# Mutations in a minibinder designed against corrinoid adenosyltransferase

## Sequences and site

Target, a bacterial corrinoid adenosyltransferase: MKIYTKTGDAGETGFYGGQRAPKDHIRIVAYGEVDELNSVLGVARAEGLPAPIEAILLAAQHDLFCVGAELASPPPQKREMDLIGPDRFTALEDAIDQLEADLPPLRQFILPAGARTSAMLHLARSICRRAERSVVTLMHAETLREEPLIYLNRLGDLLFVCARAANAAAGMEDEPWQKPER

Starting design, a 65-residue minibinder: SIDPESLTLEEASEVVVEHMAENGIILDDEHIEVVKYMYKKLNGEPPKYQAQLNDIMELLIYTYL

Predicted starting complex, target first:
């Protein structure tokens, strides 16, 4: 192996040592969080979802690959990596509206529990929120389009209602949180 | 829509009061700052989706319980 050594002492040391590694680590974390989210959607699908939720998650997995690819691209980002646009946000919003129309209004804070599919979807929502936070951290450190963040924020909203819908499809009620103490 | 910085306790209570009362938490002036923060995130609109309302309630529970 020939070390690429002498374009500048600070360059190679900086490449392995500190400044670049924290930025690349932040990018790798953000991409990895989206990849984990996509895997959890796959786990939920493998359990067997009601058909409308299955279709929603399949489309989301394709979208998340696009989101992940954009996040993994170091600056300057090329326009061909702009794979997620407002039509994908609209698709998520339409799905939320359709699912919410068939659910009772949310009256209480609910536990992330119920049918196995609902529990997996609640887990996916939490992982989606973590991925969203990692993208915010990346955006503070690097120039990035807003569209990946907008998508993840709305996907988290959708996963919550999917979890409620999965409980309803299984004939189960959401379980309200009860404040401790009298 | 409402300017988040001018939000009153009564307006904040109308947004979340039924959910918080059923969870045993009564809104007070300290809770207004959480509701203002969430309104700014929603560009001055009340929560539209059930998940957004749940996020407000979750933050209130963890912040002021």
């Amino acid at each position: 192996m020939k070390i690429y050594t002498k374009t500048g002492d600070a360059g190679e040391t900086g490449f392995y040592g500190g400044q670049r590694a924290p930025k690349d680590h932040i990018r790798i974390v953000a991409y990895g969080e989206v990849d984990e989210l996509n895997s959890v959607l796959g786990v939920a699908r493998a359990e067997g979802l009601p058909a409308p939720i299955e279709a929603i998650l399949l489309a989301a997995q394709h979208d998340l690959f696009c989101v992940g690819a954009e996040l993994a691209s170091p600056p300057p980002q090329k326009r061909e990596m702009d794979l997620i646009g407002p039509d994908r946000f609209t698709a998520l919003e339409d799905a939320i509206d359709q699912l919410e129309a068939d659910l009772p209004p949310l009256r209480q804070f609910i536990l992330p529990a119920g049918a196995r599919t609902s529990a997996m979807l609640h887990l996916a929502r939490s992982i989606c929120r973590r991925a969203e936070r990692s993208v915010v951290t990346l955006m503070h450190a690097e120039t990035l389009r807003e569209e990946p963040l907008i998508y993840l924020n709305r996907l988290g909203d959708l996963l919550f209602v999917c979890a409620r819908a999965a409980n309803a499809a299984a004939g189960m009620e959401d379980e309200p949180w009860q404040k401790p103490e009298r | 829509s409402i300017d988040p910085e001018s939000l009153t306790l009564e307006e904040a209570s109308e947004v979340v009061v039924e959910h918080m009362a059923e969870n045993g938490i009564i809104l007070d002036d300290e809770h207004i700052e959480v509701v203002k923060y969430m309104y700014k995130k929603l560009n001055g609109e009340p929560p539209k989706y059930q998940a957004q309302l749940n996020d407000i309630m979750e933050l209130l529970i963890y912040t002021y319980l």

The site combines a target loop, carrying L106, R107, Q108, F109 and I110, with helices that present F160 amid charged residues, including E100, R125, R129, D157 and R164. Target W177 and K179 lie in a second loop. The starting binder meets this surface mainly through helix 3 and the loop residue just before it.

All structures and outcomes here are computed, and the rankings express predicted interface quality without experimental support. Each mutant is made from the running best and compared with it.

## Helix 3 and its flanking contacts

Y49E+I61W ranks lower than the starting design. Binder Y49, just before helix 3, originally lies against target E93, I96 and R154, while binder I61, late in that helix, meets target F109 and W177. The mutant cannot be placed reliably, so its contacts are unknown. Glutamate may be a poor neighbour for target E93, or tryptophan may be too bulky for the isoleucine's space.

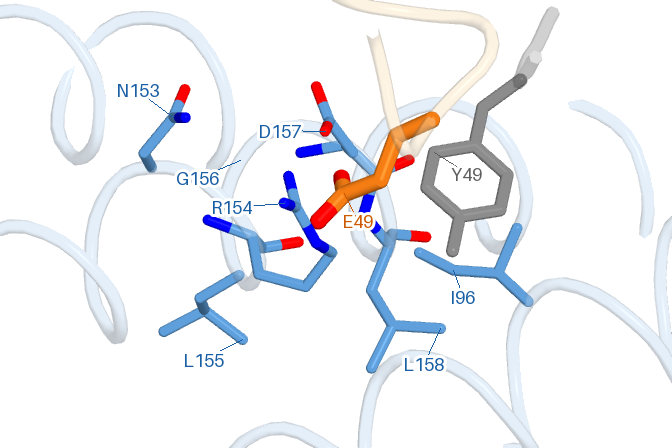
Y49E near target I96, R154 and D157, with the old side chain in gray, the new one in orange and target residues in blue. Only one of the repeated predictions is pictured each time, with dashes for its possible hydrogen bonds; some don't hold up in repeat predictions, and the text doesn't count them.

H19Q+Y49E+D55Y is predicted to diminish binding. In the starting design, binder H19 in helix 1 hydrogen-bonds to the backbone of target L106 and touches target R107 and Q108. Binder D55 in helix 3 forms salt bridges with target R125 and R129. No dependable complex emerges for the mutant. Losing those bridges or the ring of binder Y49 could be responsible, but the effects cannot be separated.

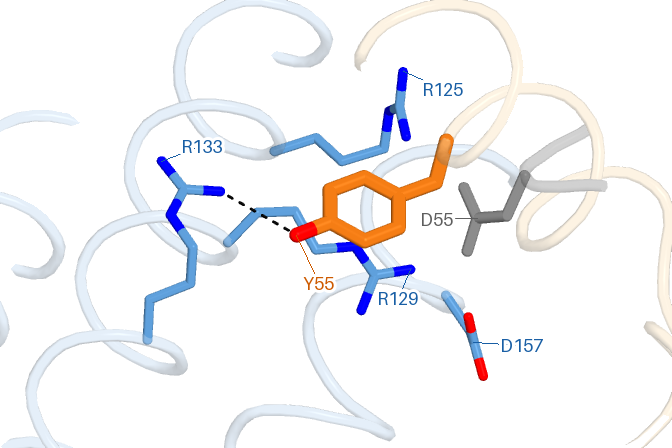
D55Y with target R125, R129, R133 and D157.

A51M+L53Y+I61Y, all in helix 3, is predicted to bind worse. Binder A51 sits against target D157 and F160, binder L53 only grazes target L106, and binder I61 meets target F109 and W177. Every replacement is larger, which suggests crowding, although the mutant's placement is too uncertain to show a clash.

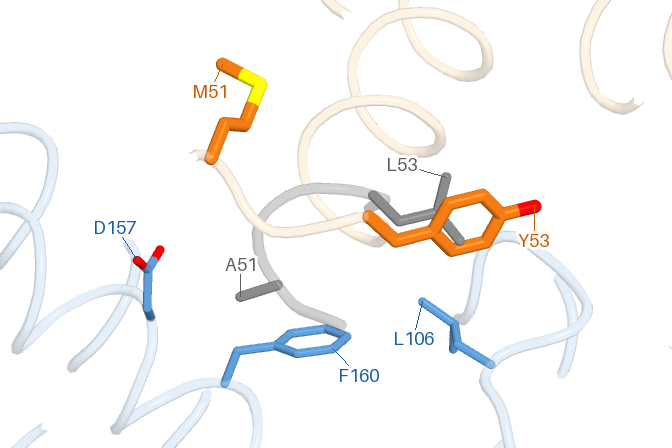
A51M+L53Y with target L106, D157 and F160.

D55I+E58M gives a predicted loss, leaving the starting design as the running best. Both helix 3 acids become hydrophobic, and the new contacts are unresolved. Methionine might preserve the contact that binder E58 makes with target F109, but isoleucine cannot form salt bridges with target R125 and R129, a plausible cost.

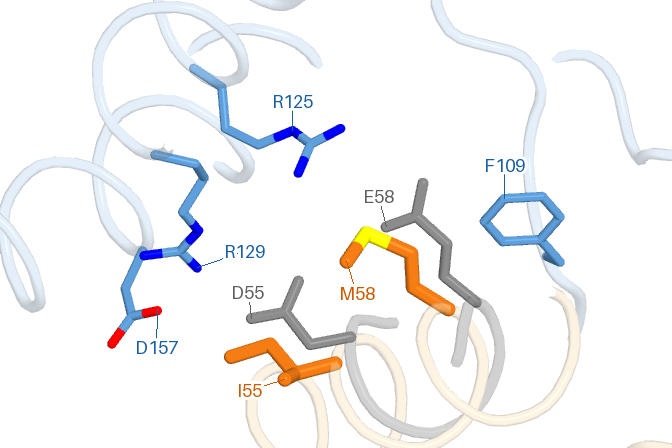
D55I+E58M with target F109, R125, R129 and D157.

Q50D+A51S+D55Q is predicted to boost binding greatly and becomes the running best. At the start of helix 3, binder Q50 hydrogen-bonds to target R164 and the backbone of target P104. Its replacement, D50, forms a salt bridge with that arginine and a hydrogen bond to the backbone of target L106. It keeps a backbone hydrogen bond to target E100, although the two acids now lie close together.

Binder S51 retains the alanine's packing and adds hydrogen bonds to target R129 and D157, as a small hydroxyl-bearing side chain can in a tight polar space. Binder Q55 gives up the salt bridges but replaces a like-charge approach to target D157 with a hydrogen bond. The binder also shifts, bringing its I25 against target Q108, P176 and W177. With so much changing together, no single mutation can take the credit.

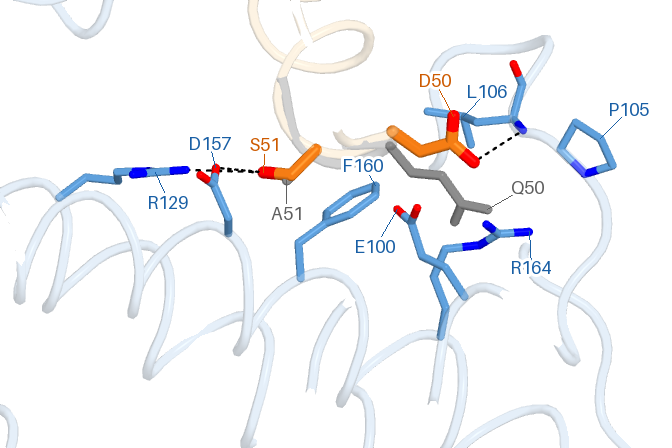
Q50D+A51S with target E100, L106, R129, D157, F160 and R164.

## Around the target's hydrophobic residues

E58N+L59F ranks far lower than the new running best. In helix 3, binder E58 rests on target F109, whereas binder L59 has no consistent target partner. The mutant has no well-defined position on the target. Asparagine may be too short to cover the ring, or the added phenylalanine may disturb the binder's own packing.

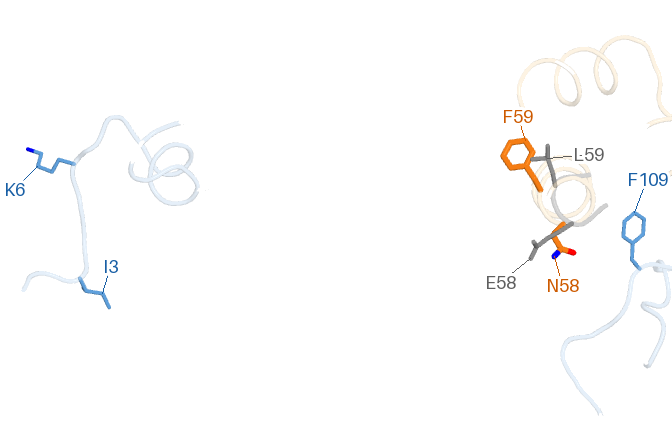
E58N+L59F with target I3, K6 and F109.

N54D is expected to hurt binding greatly. Binder N54, in helix 3, nestles among target L106, F109 and F160, and no reliable arrangement is found with aspartate there. Since the two side chains have nearly the same shape, the likely problem is a negative charge in hydrophobic surroundings, perhaps along with the loss of the amide's hydrogen-bond donor.

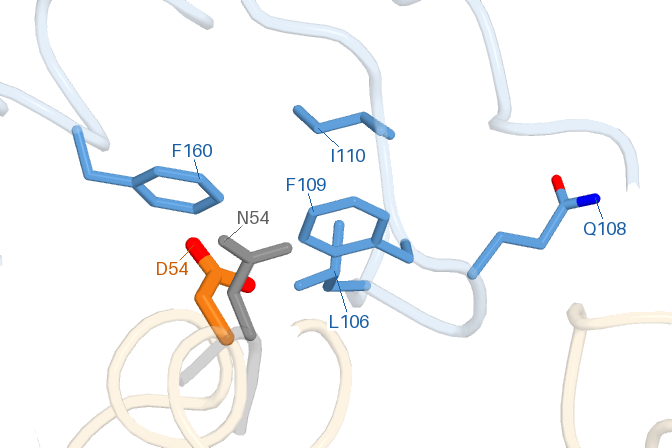
N54D with target L106, Q108, F109, I110 and F160.

Y49K brings a large predicted loss. In the running best, this binder loop tyrosine lies against target I96, R154 and D157, while the lysine's contacts cannot be determined. A broad ring probably suits the target's isoleucine and arginine better than a flexible, charged chain does. That reading also fits the earlier mutants containing Y49E, which carry the opposite charge.

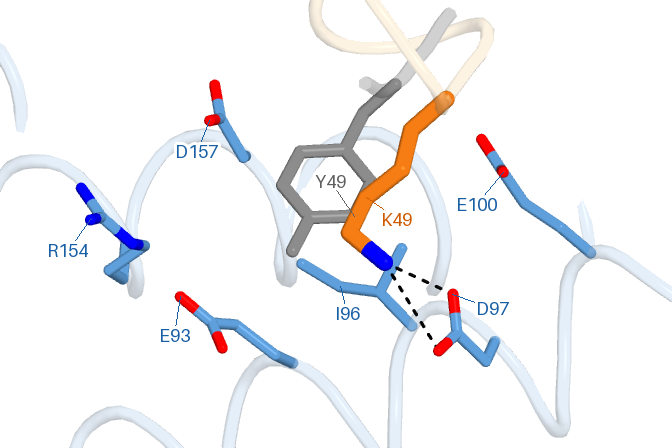
Y49K with target E93, I96, R154 and D157.

I56F+E58V+L59Y is predicted to bind far worse. Of these helix 3 residues, only binder E58 has a steady partner, target F109, and the mutant yields no trustworthy complex. Valine is short and less favorable in a helix, and the new aromatic rings may strain the binder's fold. Either could contribute.

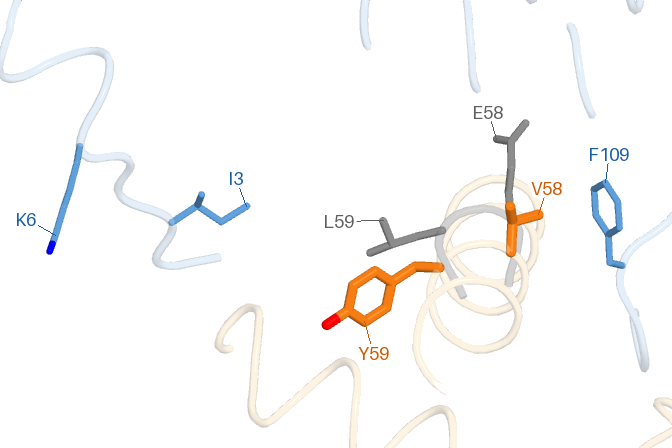
E58V+L59Y with target I3, K6 and F109.

## Helix 2 and the edges of the interface

L42W ranks far lower than the running best. Binder L42 lies in helix 2 and makes no sustained contact with the target, and the mutant's placement is uncertain. The contacts do not explain this result, though a bulky tryptophan might upset how the binder's helices fit together.

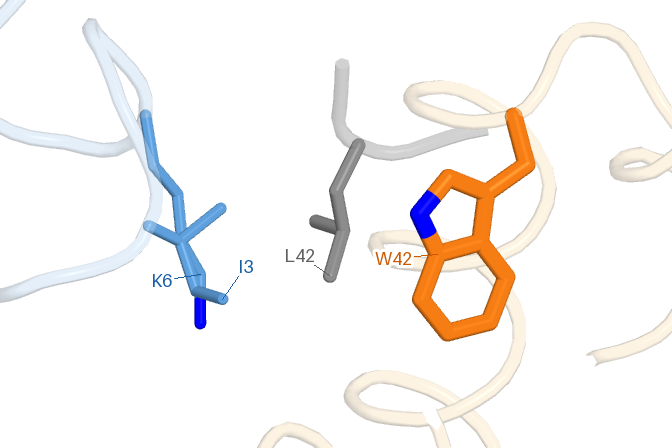
L42W with target I3 and K6.

D29E+E58F is predicted to diminish binding sharply. Binder D29 in helix 2 forms a salt bridge with target R107, and binder E58 touches target F109. Neither replacement can be located with confidence at the interface. Glutamate keeps the charge but may spoil the bridge's geometry, while phenylalanine may not fit beside the target's ring.

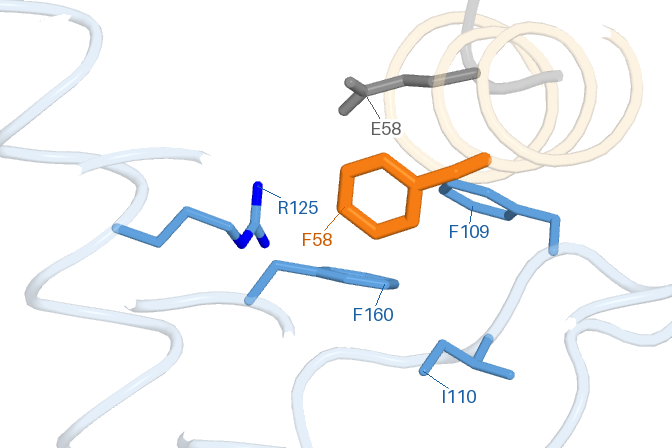
E58F with target F109, I110, R125 and F160.

I25G+Y62K is predicted to bind better, and both mutations are carried forward. In the loop before helix 2, binder I25 lies against target Q108, P176 and W177, whereas glycine only brushes target R107 and Q108. Binder position 62, in helix 3, has no steady target contact as either tyrosine or lysine. The contacts therefore offer no explanation. Glycine may let the loop relax, but neither mutation is tested alone.

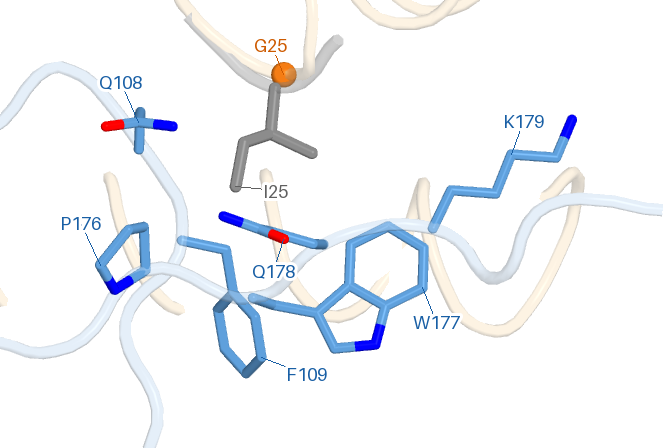
I25G with target Q108, P176, W177 and K179.

## The charged contacts of helix 3

Q55D, which restores the starting residue, gives a predicted gain and joins the running best. By this stage binder Q55 makes only glancing contact with target R125, R129 and D157. Aspartate re-forms the salt bridges with both arginines, and binder S51 gains a hydrogen bond to target R125. Charge pairing appears to outweigh any repulsion from target D157. This also suggests that the earlier gain from Q50D+A51S+D55Q owes more to one or both of its other mutations.

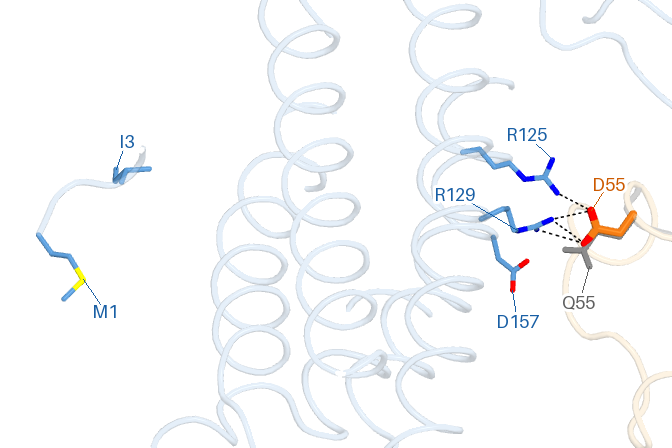
Q55D with target R125, R129 and D157.

D50S is expected to hurt binding and is not kept. Serine preserves the backbone hydrogen bond to target E100 and the packing against target L106, and it turns the like-charge approach to that glutamate into a hydrogen bond. However, it loses the salt bridge with target R164 and the hydrogen bond to the backbone of target L106. Those interactions seem to be worth more than relief from the neighbouring acid.

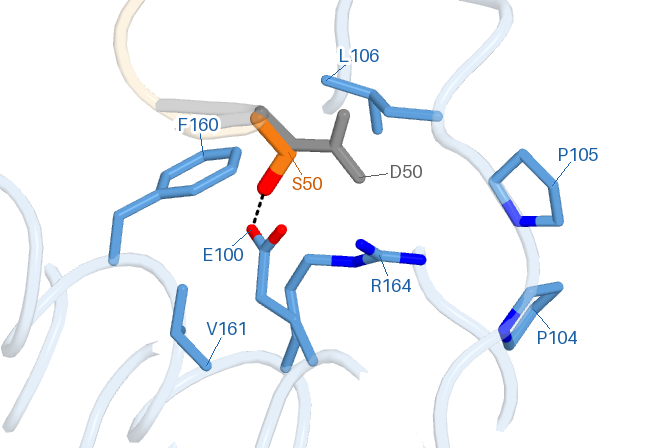
D50S with target E100, L106 and R164.

## The binder's loop and C-terminus

L27N+L65I ranks lower, so the running best is unchanged. Binder L27, in the loop before helix 2, makes a backbone-to-backbone hydrogen bond with target R107, whereas asparagine instead leans on target Q108. At the binder's C-terminus, L65 skims target W177 and K179, and isoleucine settles against the lysine. Elsewhere, binder G24 gains a backbone hydrogen bond with target K179, while binder N54 loses its hydrogen bond to the backbone of target I110. The new peripheral contacts may not repay those lost along the target's main loop, though neither mutation is isolated.

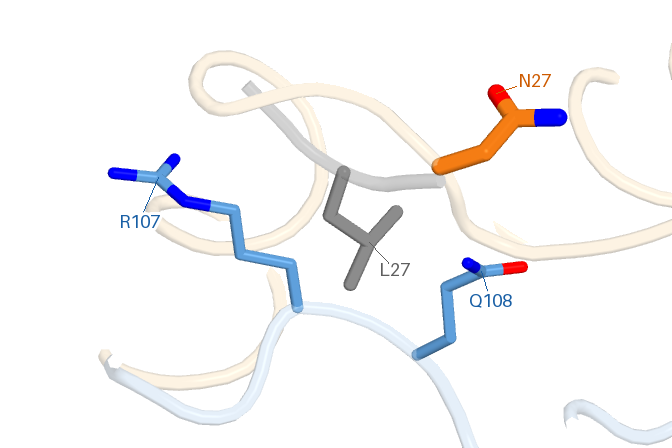
L27N with target R107 and Q108.

## The interface as a whole

The best design overall is the one obtained with Q55D. It differs from the start by I25G+Q50D+A51S+Y62K, ranks far higher, and has a confidently predicted interface.

Its sequence: SIDPESLTLEEASEVVVEHMAENGGILDDEHIEVVKYMYKKLNGEPPKYDSQLNDIMELLIKTYL

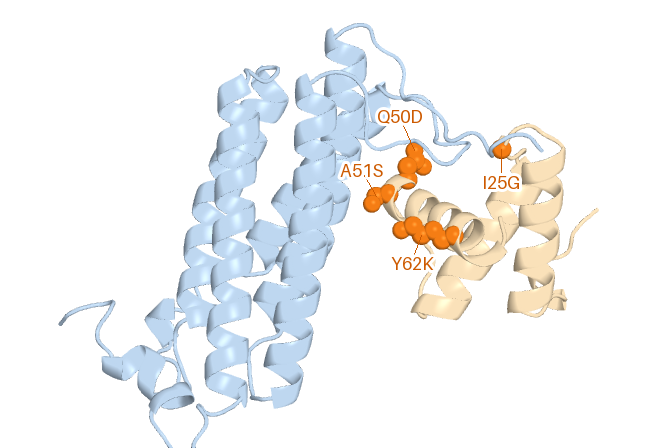
The whole final complex, with the target in pale blue, the binder in pale orange and side chains that differ from the start as orange spheres.

The predictions favor a binder helix that pairs with the target's arginines while covering the neighbouring hydrophobic surface. Aspartate at binder position 50 engages target R164, and aspartate at binder position 55 engages target R125 and R129. Single mutations support both choices. Between them, a small serine at binder position 51 hydrogen-bonds to target R125, R129 and D157, although its contribution is not isolated.

They also favor an aromatic ring at binder position 49, against target I96 and R154, and a neutral amide at binder position 54, among target L106, F109 and F160. Binder M57, E58 and I61 cover target F109, with the isoleucine also reaching target W177. Outside helix 3, binder D29 and the backbone of binder L27 hold target R107.

The clearest changes to avoid, on these predictions, are lysine at binder position 49, aspartate at 54 and serine in place of aspartate at 50. Every mutant that replaces binder E58 or enlarges binder I61 also ranks lower, though always alongside other mutations. Added aromatic bulk appears risky even where the binder does not steadily touch the target, as L42W illustrates.